A tryptophan on a loop near the target's N-terminus marked the middle of this binding site, flanked by exposed strands and lying across from an arginine-rich helical face. The target was a DUF4347 domain-containing protein from Nisaea, and the design was a 63-residue minibinder.

Target sequence: MAGYDTITSWDPVPAVDHLETIVAIDNRVPDSEFLLAALAVPAQTIRIGPDDDALSRILKTVRKSPGNRLVIICHGAPGALLLGEHTVTRDMLLTHRNTLSRIGRALRGAPISLYACSVAHGRDGRAFLAALASGTGCPVSASSLSVGDASKGGKWSLNTMVSTDPSRLPGRAEPSDAGPFDPDKLPAYQHLL

Starting binder: GLLTIYLYIWGPKGDKDKDKDKDKDKDKDKFIVIQVSSDSEAMWLYLDYFFDQMDREERRARR

The two are predicted to dock like this:
Amino acid sequence: MAGYDTITSWDPVPAVDHLETIVAIDNRVPDSEFLLAALAVPAQTIRIGPDDDALSRILKTVRKSPGNRLVIICHGAPGALLLGEHTVTRDMLLTHRNTLSRIGRALRGAPISLYACSVAHGRDGRAFLAALASGTGCPVSASSLSVGDASKGGKWSLNTMVSTDPSRLPGRAEPSDAGPFDPDKLPAYQHLL
Amino acid sequence: GLLTIYLYIWGPKGDKDKDKDKDKDKDKDKFIVIQVSSDSEAMWLYLDYFFDQMDREERRARR
């Protein structure tokens, strides 16, 4: 029988600032060139178009550069990423478990960060994150809130993290409220994701 | 099989303090452990149930 506990003390996941980065960004993200230029770390970038199979494109890239952390930038909804040809949902993840497992092995369990509005919100958000974390074996971070321009109510911090690996317990994985971005550049981004 | 979900949720911060005399546990980060021992399809039904219960409890706590 399933159950759960709430705990207020734990060991955090190690920081990601020593890992190289792969960024997958959806072409529908407005002013995406600005966000890529605002990255505070070197990164390999994949642009995901509306006809792309996003999971396949991501797998192809992460296999060539094993052990990197993955950053996904796209529009979101509770339990959903608007990424490529199809909306990526919990059910879509469950039907593509082999691809997710291959992505996770290529990442060698490194964190996945989802910069997209509302992905972690509510029952749908938590179920989505659990499916992605269990399918990849990677810790997954996302926001239950708006992501982007603060004047529109957005934040860049990711307030939810899920893991299924006891050697990689979740915590505050990003040390900065700006995530992988330069905090001096982000205020000029005028959109929500 | 056995699936364990470790879920970490940041406590509210950066918001205006709504009531400083309230239980300070509402401001703390949460670390939640969920364990499911079942086949893969029943596993996701149990997880949906528990996440729905968490969502309902959070809505009630905000009232």

All structures were computed, and every outcome was a judgement of a predicted interface, with nothing measured. The binder's first strand paired with target M161 and S163, its second ran along target G3 to I7, and its helix lay against the face bearing target R123 and R126. Edits always refer to the binder, and the starting design served as the current lead until displaced.

The first round made T4→N and F51→D. T4 had only grazed target S163 and T164, while the helix residue F51 had rested on target R123, R126, A127 and A130. The variant ranked far worse. D51 formed a salt bridge with target R126 but left both alanines, and the pose shifted. A charge was probably a poor substitute for a ring covering small nonpolar side chains.

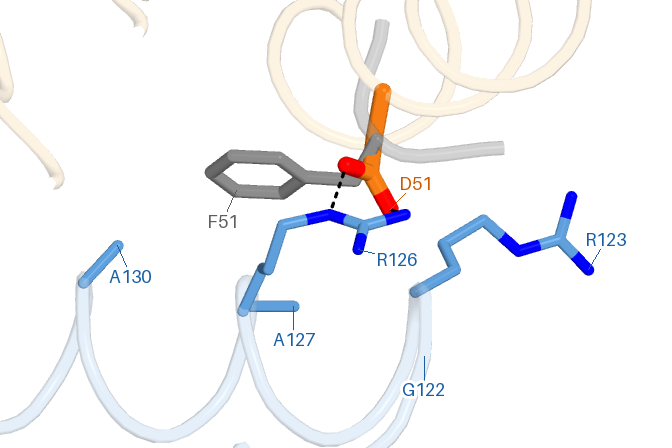
F51→D beside target R123, R126, A127 and A130, with the old side chain gray, the new one orange and target residues blue. Throughout, dashed lines are the polar contacts of just the one model drawn; the text goes by what most predictions agree on, which may be fewer bonds.

Next came F31→V and D48→Q. On the second strand, F31 had hydrogen-bonded to the backbone of target I7 and nestled against I7, W10 and P170; D48 had formed a salt bridge with target R90. The modelled interface deteriorated sharply. V31 kept the backbone bond but packed only against target W10, and Q48 lost the salt bridge. Either loss could have contributed.

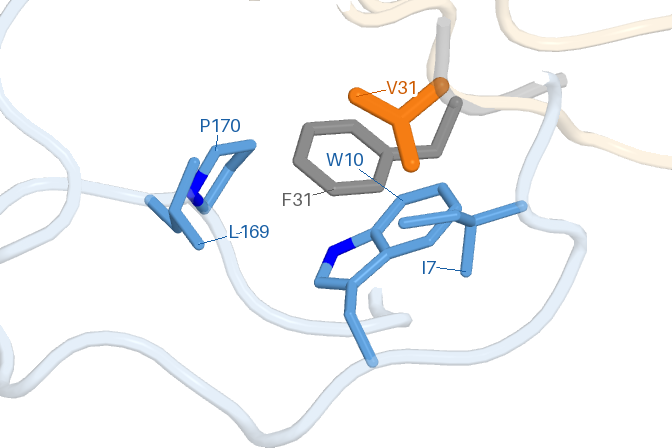
F31→V with target I7, W10, L169 and P170.

Round three paired Q35→T, at a residue whose backbone had bonded to target G3, with D48→L, at the partner of target R90. The ranking was essentially unchanged. T35 merely brushed target M1 and A2, and L48 leaned on target R123. The salt bridge thus appeared dispensable, which cast suspicion on V31 in the previous round.

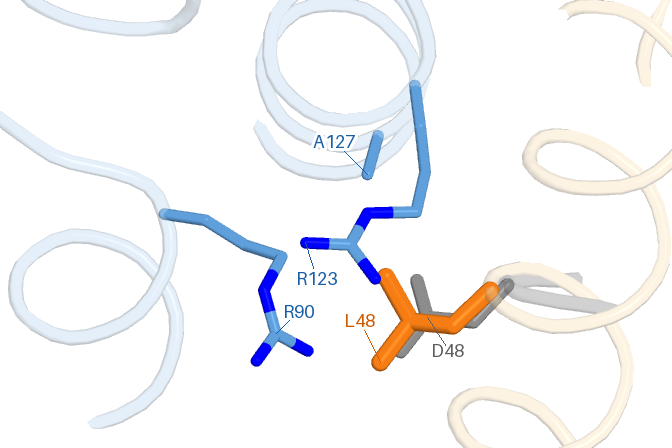
D48→L with target R90, R123 and A127.

In round four, D29→E lengthened a loop residue that had touched target W10 and paired with target R172, and F51→Y added a hydroxyl to the ring over target A127 and A130. Together they were predicted to diminish binding greatly. Neither new residue held a steady contact. The hydroxyl may have suited the alanine patch poorly, though E29 could share the blame.

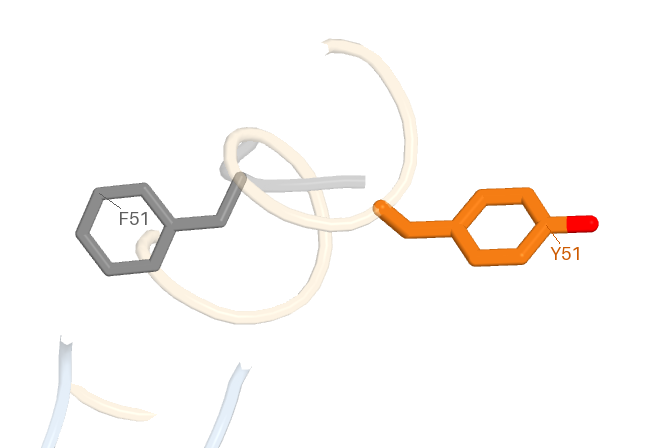
F51→Y, with the old binder laid onto the new pose and no target residue close enough to draw.

Round five combined F31→H, beside target I7, W10 and P170, with M54→Q, at a helix residue that had lain against target R126. This design ranked worse. Q54 hydrogen-bonded to target R126, but H31 had no lasting contact and binder V33 lost its backbone bond to target D5. A more polar ring plausibly anchored the strand less well.

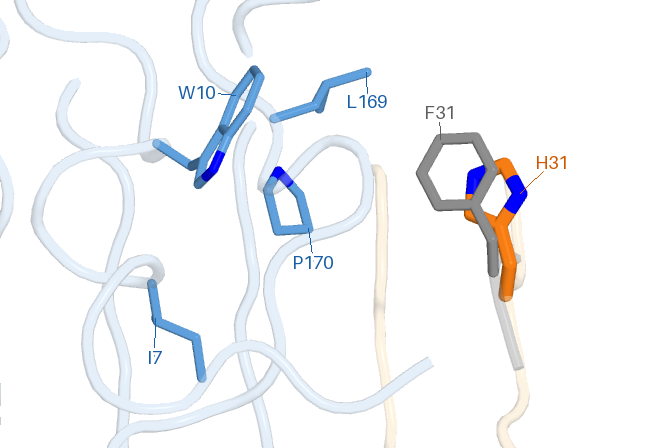
F31→H with target I7, W10, L169 and P170.

L7→S and F50→M followed. L7 had reached from the first strand to target R126, and F50 had covered target A2, G3 and Y4. The modelled interface deteriorated severely, and no reliable placement of the binder emerged. Serine may have removed hydrophobic support, but there were no trustworthy contacts to test that idea.

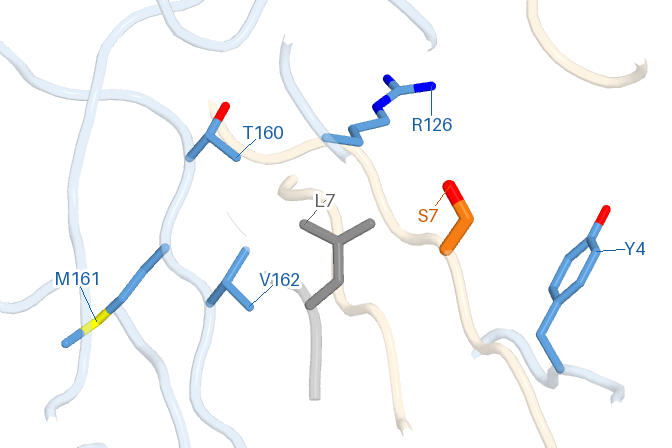
L7→S laid onto the earlier design's pose, with target Y4, R126, T160, M161 and V162.

Round seven tried V33→I and Q35→R, where the old residues had made backbone bonds to target D5 and G3, respectively. Predicted binding stayed about level. Neither replacement kept a steady contact, suggesting that this end of the strand pairing could loosen at little cost.

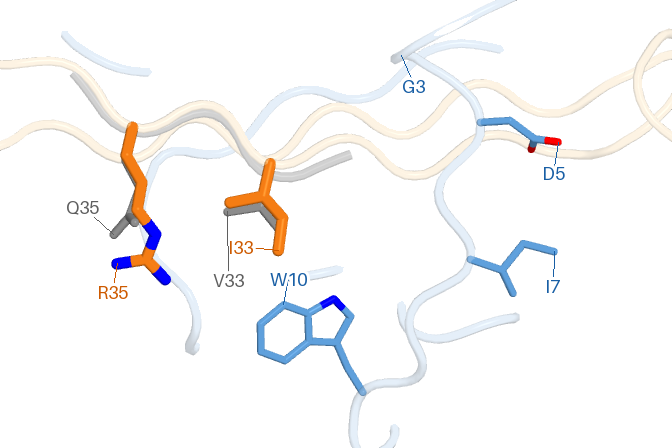
V33→I and Q35→R with target G3, D5, I7 and W10.

Round eight brought Y6→L and K13→R. Y6 had bonded to the backbone of target S163 and spread across T164, D165, P166, L169 and P170, whereas K13 had scarcely reached target R172. The pair ranked far worse, with no dependable pose. Losing the broad tyrosine ring seemed the likelier cause, since leucine offers less surface to a proline-rich loop.

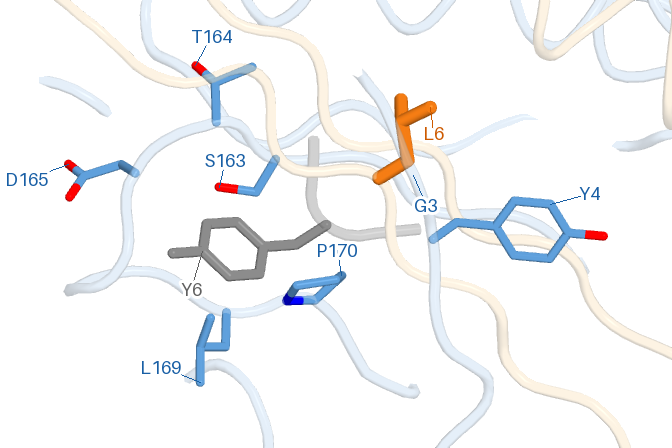
Y6→L laid onto the earlier design's pose, with target S163, T164, D165, L169 and P170.

The ninth round made Q35→V, at the backbone partner of target G3, and D55→W, at a helix residue lying on target G122. These edits were predicted to diminish binding drastically, and the binder could not be placed with confidence. Position 35 had tolerated threonine and arginine, so the bulk of tryptophan against the target's glycine was the more plausible problem.

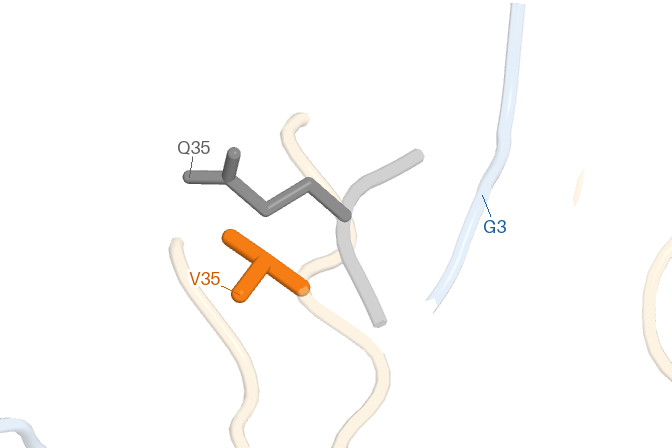
Q35→V laid onto the earlier design's pose, with target G3.

Y8→D and V36→P came next. Y8 had bonded to the backbone of target M161 and contacted target W10, P170, G171 and R172; V36 had touched target A2. The modelled interface deteriorated badly, leaving no credible pose. Aspartate cannot replace aromatic packing, and proline lacks the backbone NH used in strand pairing, so both were suspect.

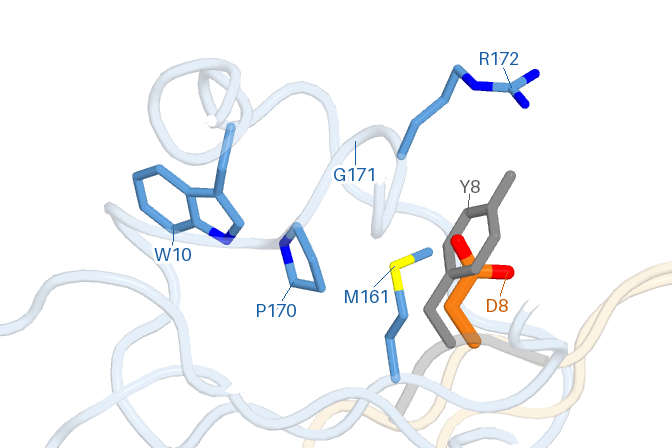
Y8→D with target W10, M161, P170, G171 and R172.

Round eleven revisited F31→H, now with F51→M, changing the rings on the target's I7–W10 patch and its A127–A130 patch. The result ranked far worse. H31 kept only its backbone bond to target I7, and M51 touched only target R126. Thinner packing at both sites probably outweighed a new salt bridge between binder K13 and target E174.

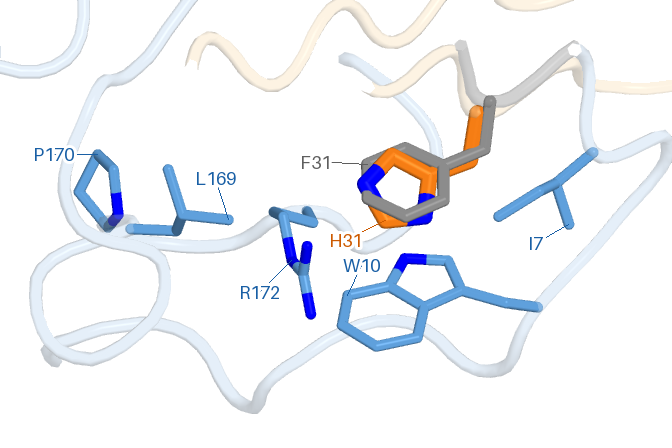
F31→H with target I7, W10, L169, P170 and R172.

In round twelve, I5→V and F51→L trimmed residues that had both touched target A130, with F51 also covering target R123, R126 and A127. The modelled interface held roughly steady. V5 still reached target A130, and L51 lay on target R126 and A127. Unlike the other replacements at 51, leucine retained contact with an alanine, which may explain why it was tolerated.

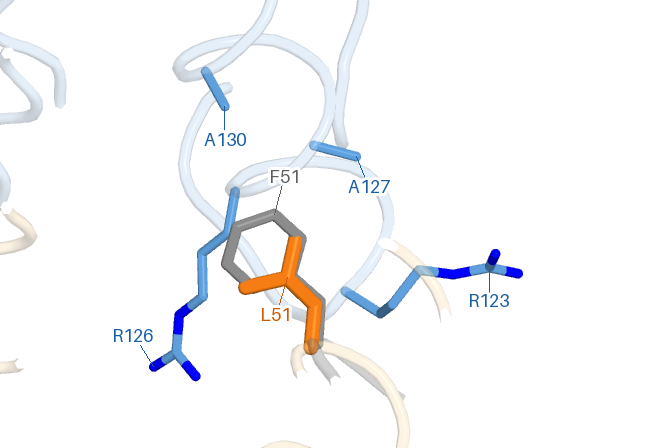
F51→L with target R123, R126, A127 and A130.

Round thirteen joined L7→W, next to target R126, with K13→R, at the fringe of target R172. The combination was predicted to diminish binding. W7 reached target R126, A130 and V162, and R13 formed a salt bridge with target E174, but the binder's second strand lost its hold on target A2, G3 and D5. The larger ring may have gained local contact by displacing that strand.

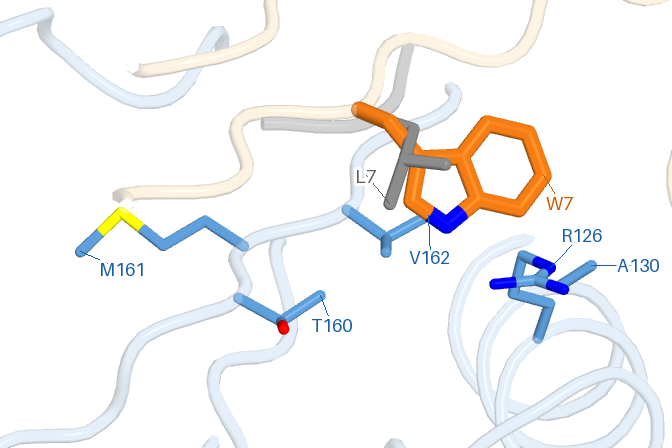
L7→W with target R126, A130, T160, M161 and V162.

Round fourteen introduced F50→D, over target A2, G3 and Y4, and D55→E, against target G122. The modelled interface deteriorated markedly. The pose moved, D50 found no stable partner, E55 only skimmed the target, and binder F31 let go of target I7. A carboxylate probably made a poor neighbour for the ring of target Y4.

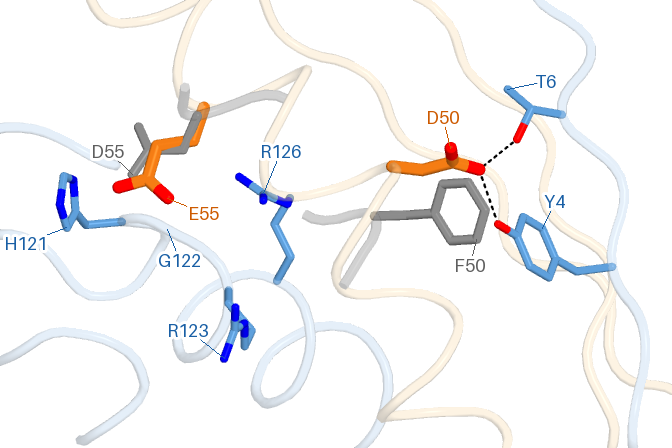
F50→D and D55→E, with the old binder laid onto the new pose, near target Y4, G122, R123 and R126.

Round fifteen made G14→K and W44→N. G14 sat in a loop without steady target contact, while W44 had pressed from the helix onto target L94, A130 and A131. The variant ranked better and became the current lead, carrying both edits forward. K14 stayed clear of the target, N44 retained only target L94, and some packing elsewhere disappeared. The contacts did not explain the gain, and neither edit was tested alone.

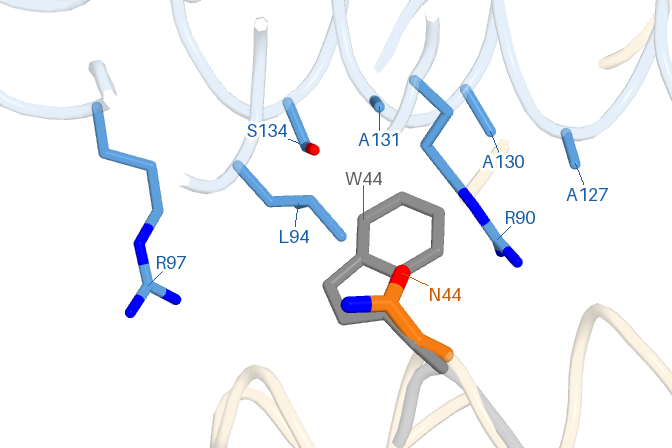
W44→N with target R90, L94, R97, A127, A130, A131 and S134.

Round sixteen added F50→V and D55→I. In the current lead, F50 no longer had a steady contact, and D55 touched target G122 and R123. The edits were predicted to boost binding, and both were kept. V50 packed against target Y4 and I55 against target G122, while binder F31 regained target I7 and F51 regained target A130. Compact branched side chains may have let the helix settle more snugly, though the credit could not be divided.

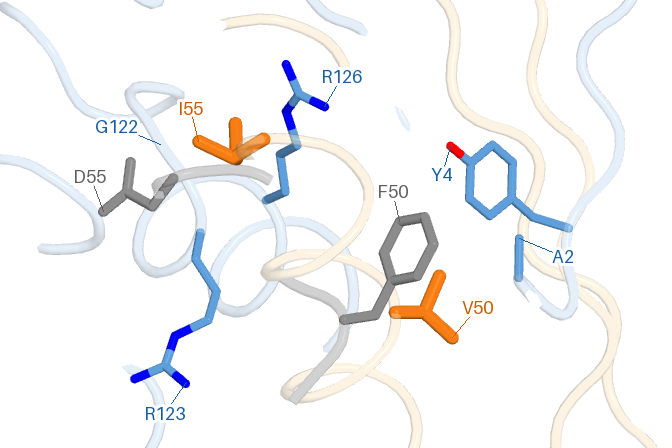
F50→V and D55→I with target A2, Y4, G122, R123 and R126.

That design was the best overall. It carried G14→K, W44→N, F50→V and D55→I, ranked better than the start, and had a confidently predicted interface.

Final binder: GLLTIYLYIWGPKKDKDKDKDKDKDKDKDKFIVIQVSSDSEAMNLYLDYVFDQMIREERRARR

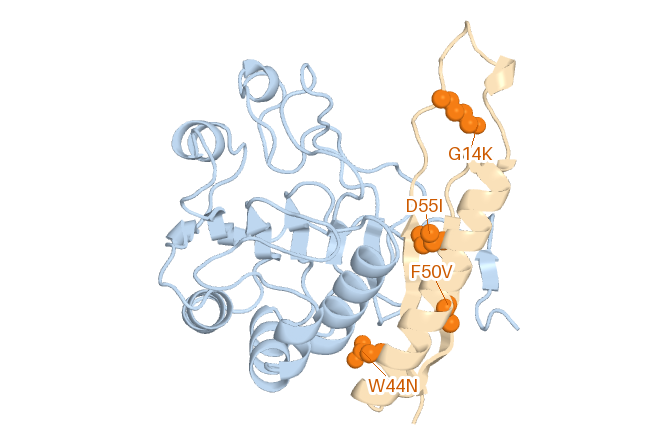
The whole final complex, with the target pale blue, the binder pale orange and side chains that differ from the start as orange spheres.

Because edits came in pairs, the preferences at single positions remained inferences. The predictions favored a binder that paired with the target's backbone at N159, M161 and S163 on one side and D5 and I7 on the other. They favored keeping aromatic side chains there: binder Y6, Y8 and W10 along the target's proline-rich tail, and F31 against target I7 and W10. On the helix, position 51 was best served by phenylalanine or leucine over target R126 and A127, with valine at 50 against target Y4 and isoleucine at 55 against target G122. Position 44 did not need a large ring, and positions 35 and 48 allowed some variety.

The predictions disfavored designs with aspartate at 8, 50 or 51, tyrosine or methionine at 51, histidine or valine at 31, serine at 7, or tryptophan at 7 or 55. Despite the target's many arginines, new salt bridges did not make up for lost packing, and the models favored well-fitted nonpolar side chains around the paired strands.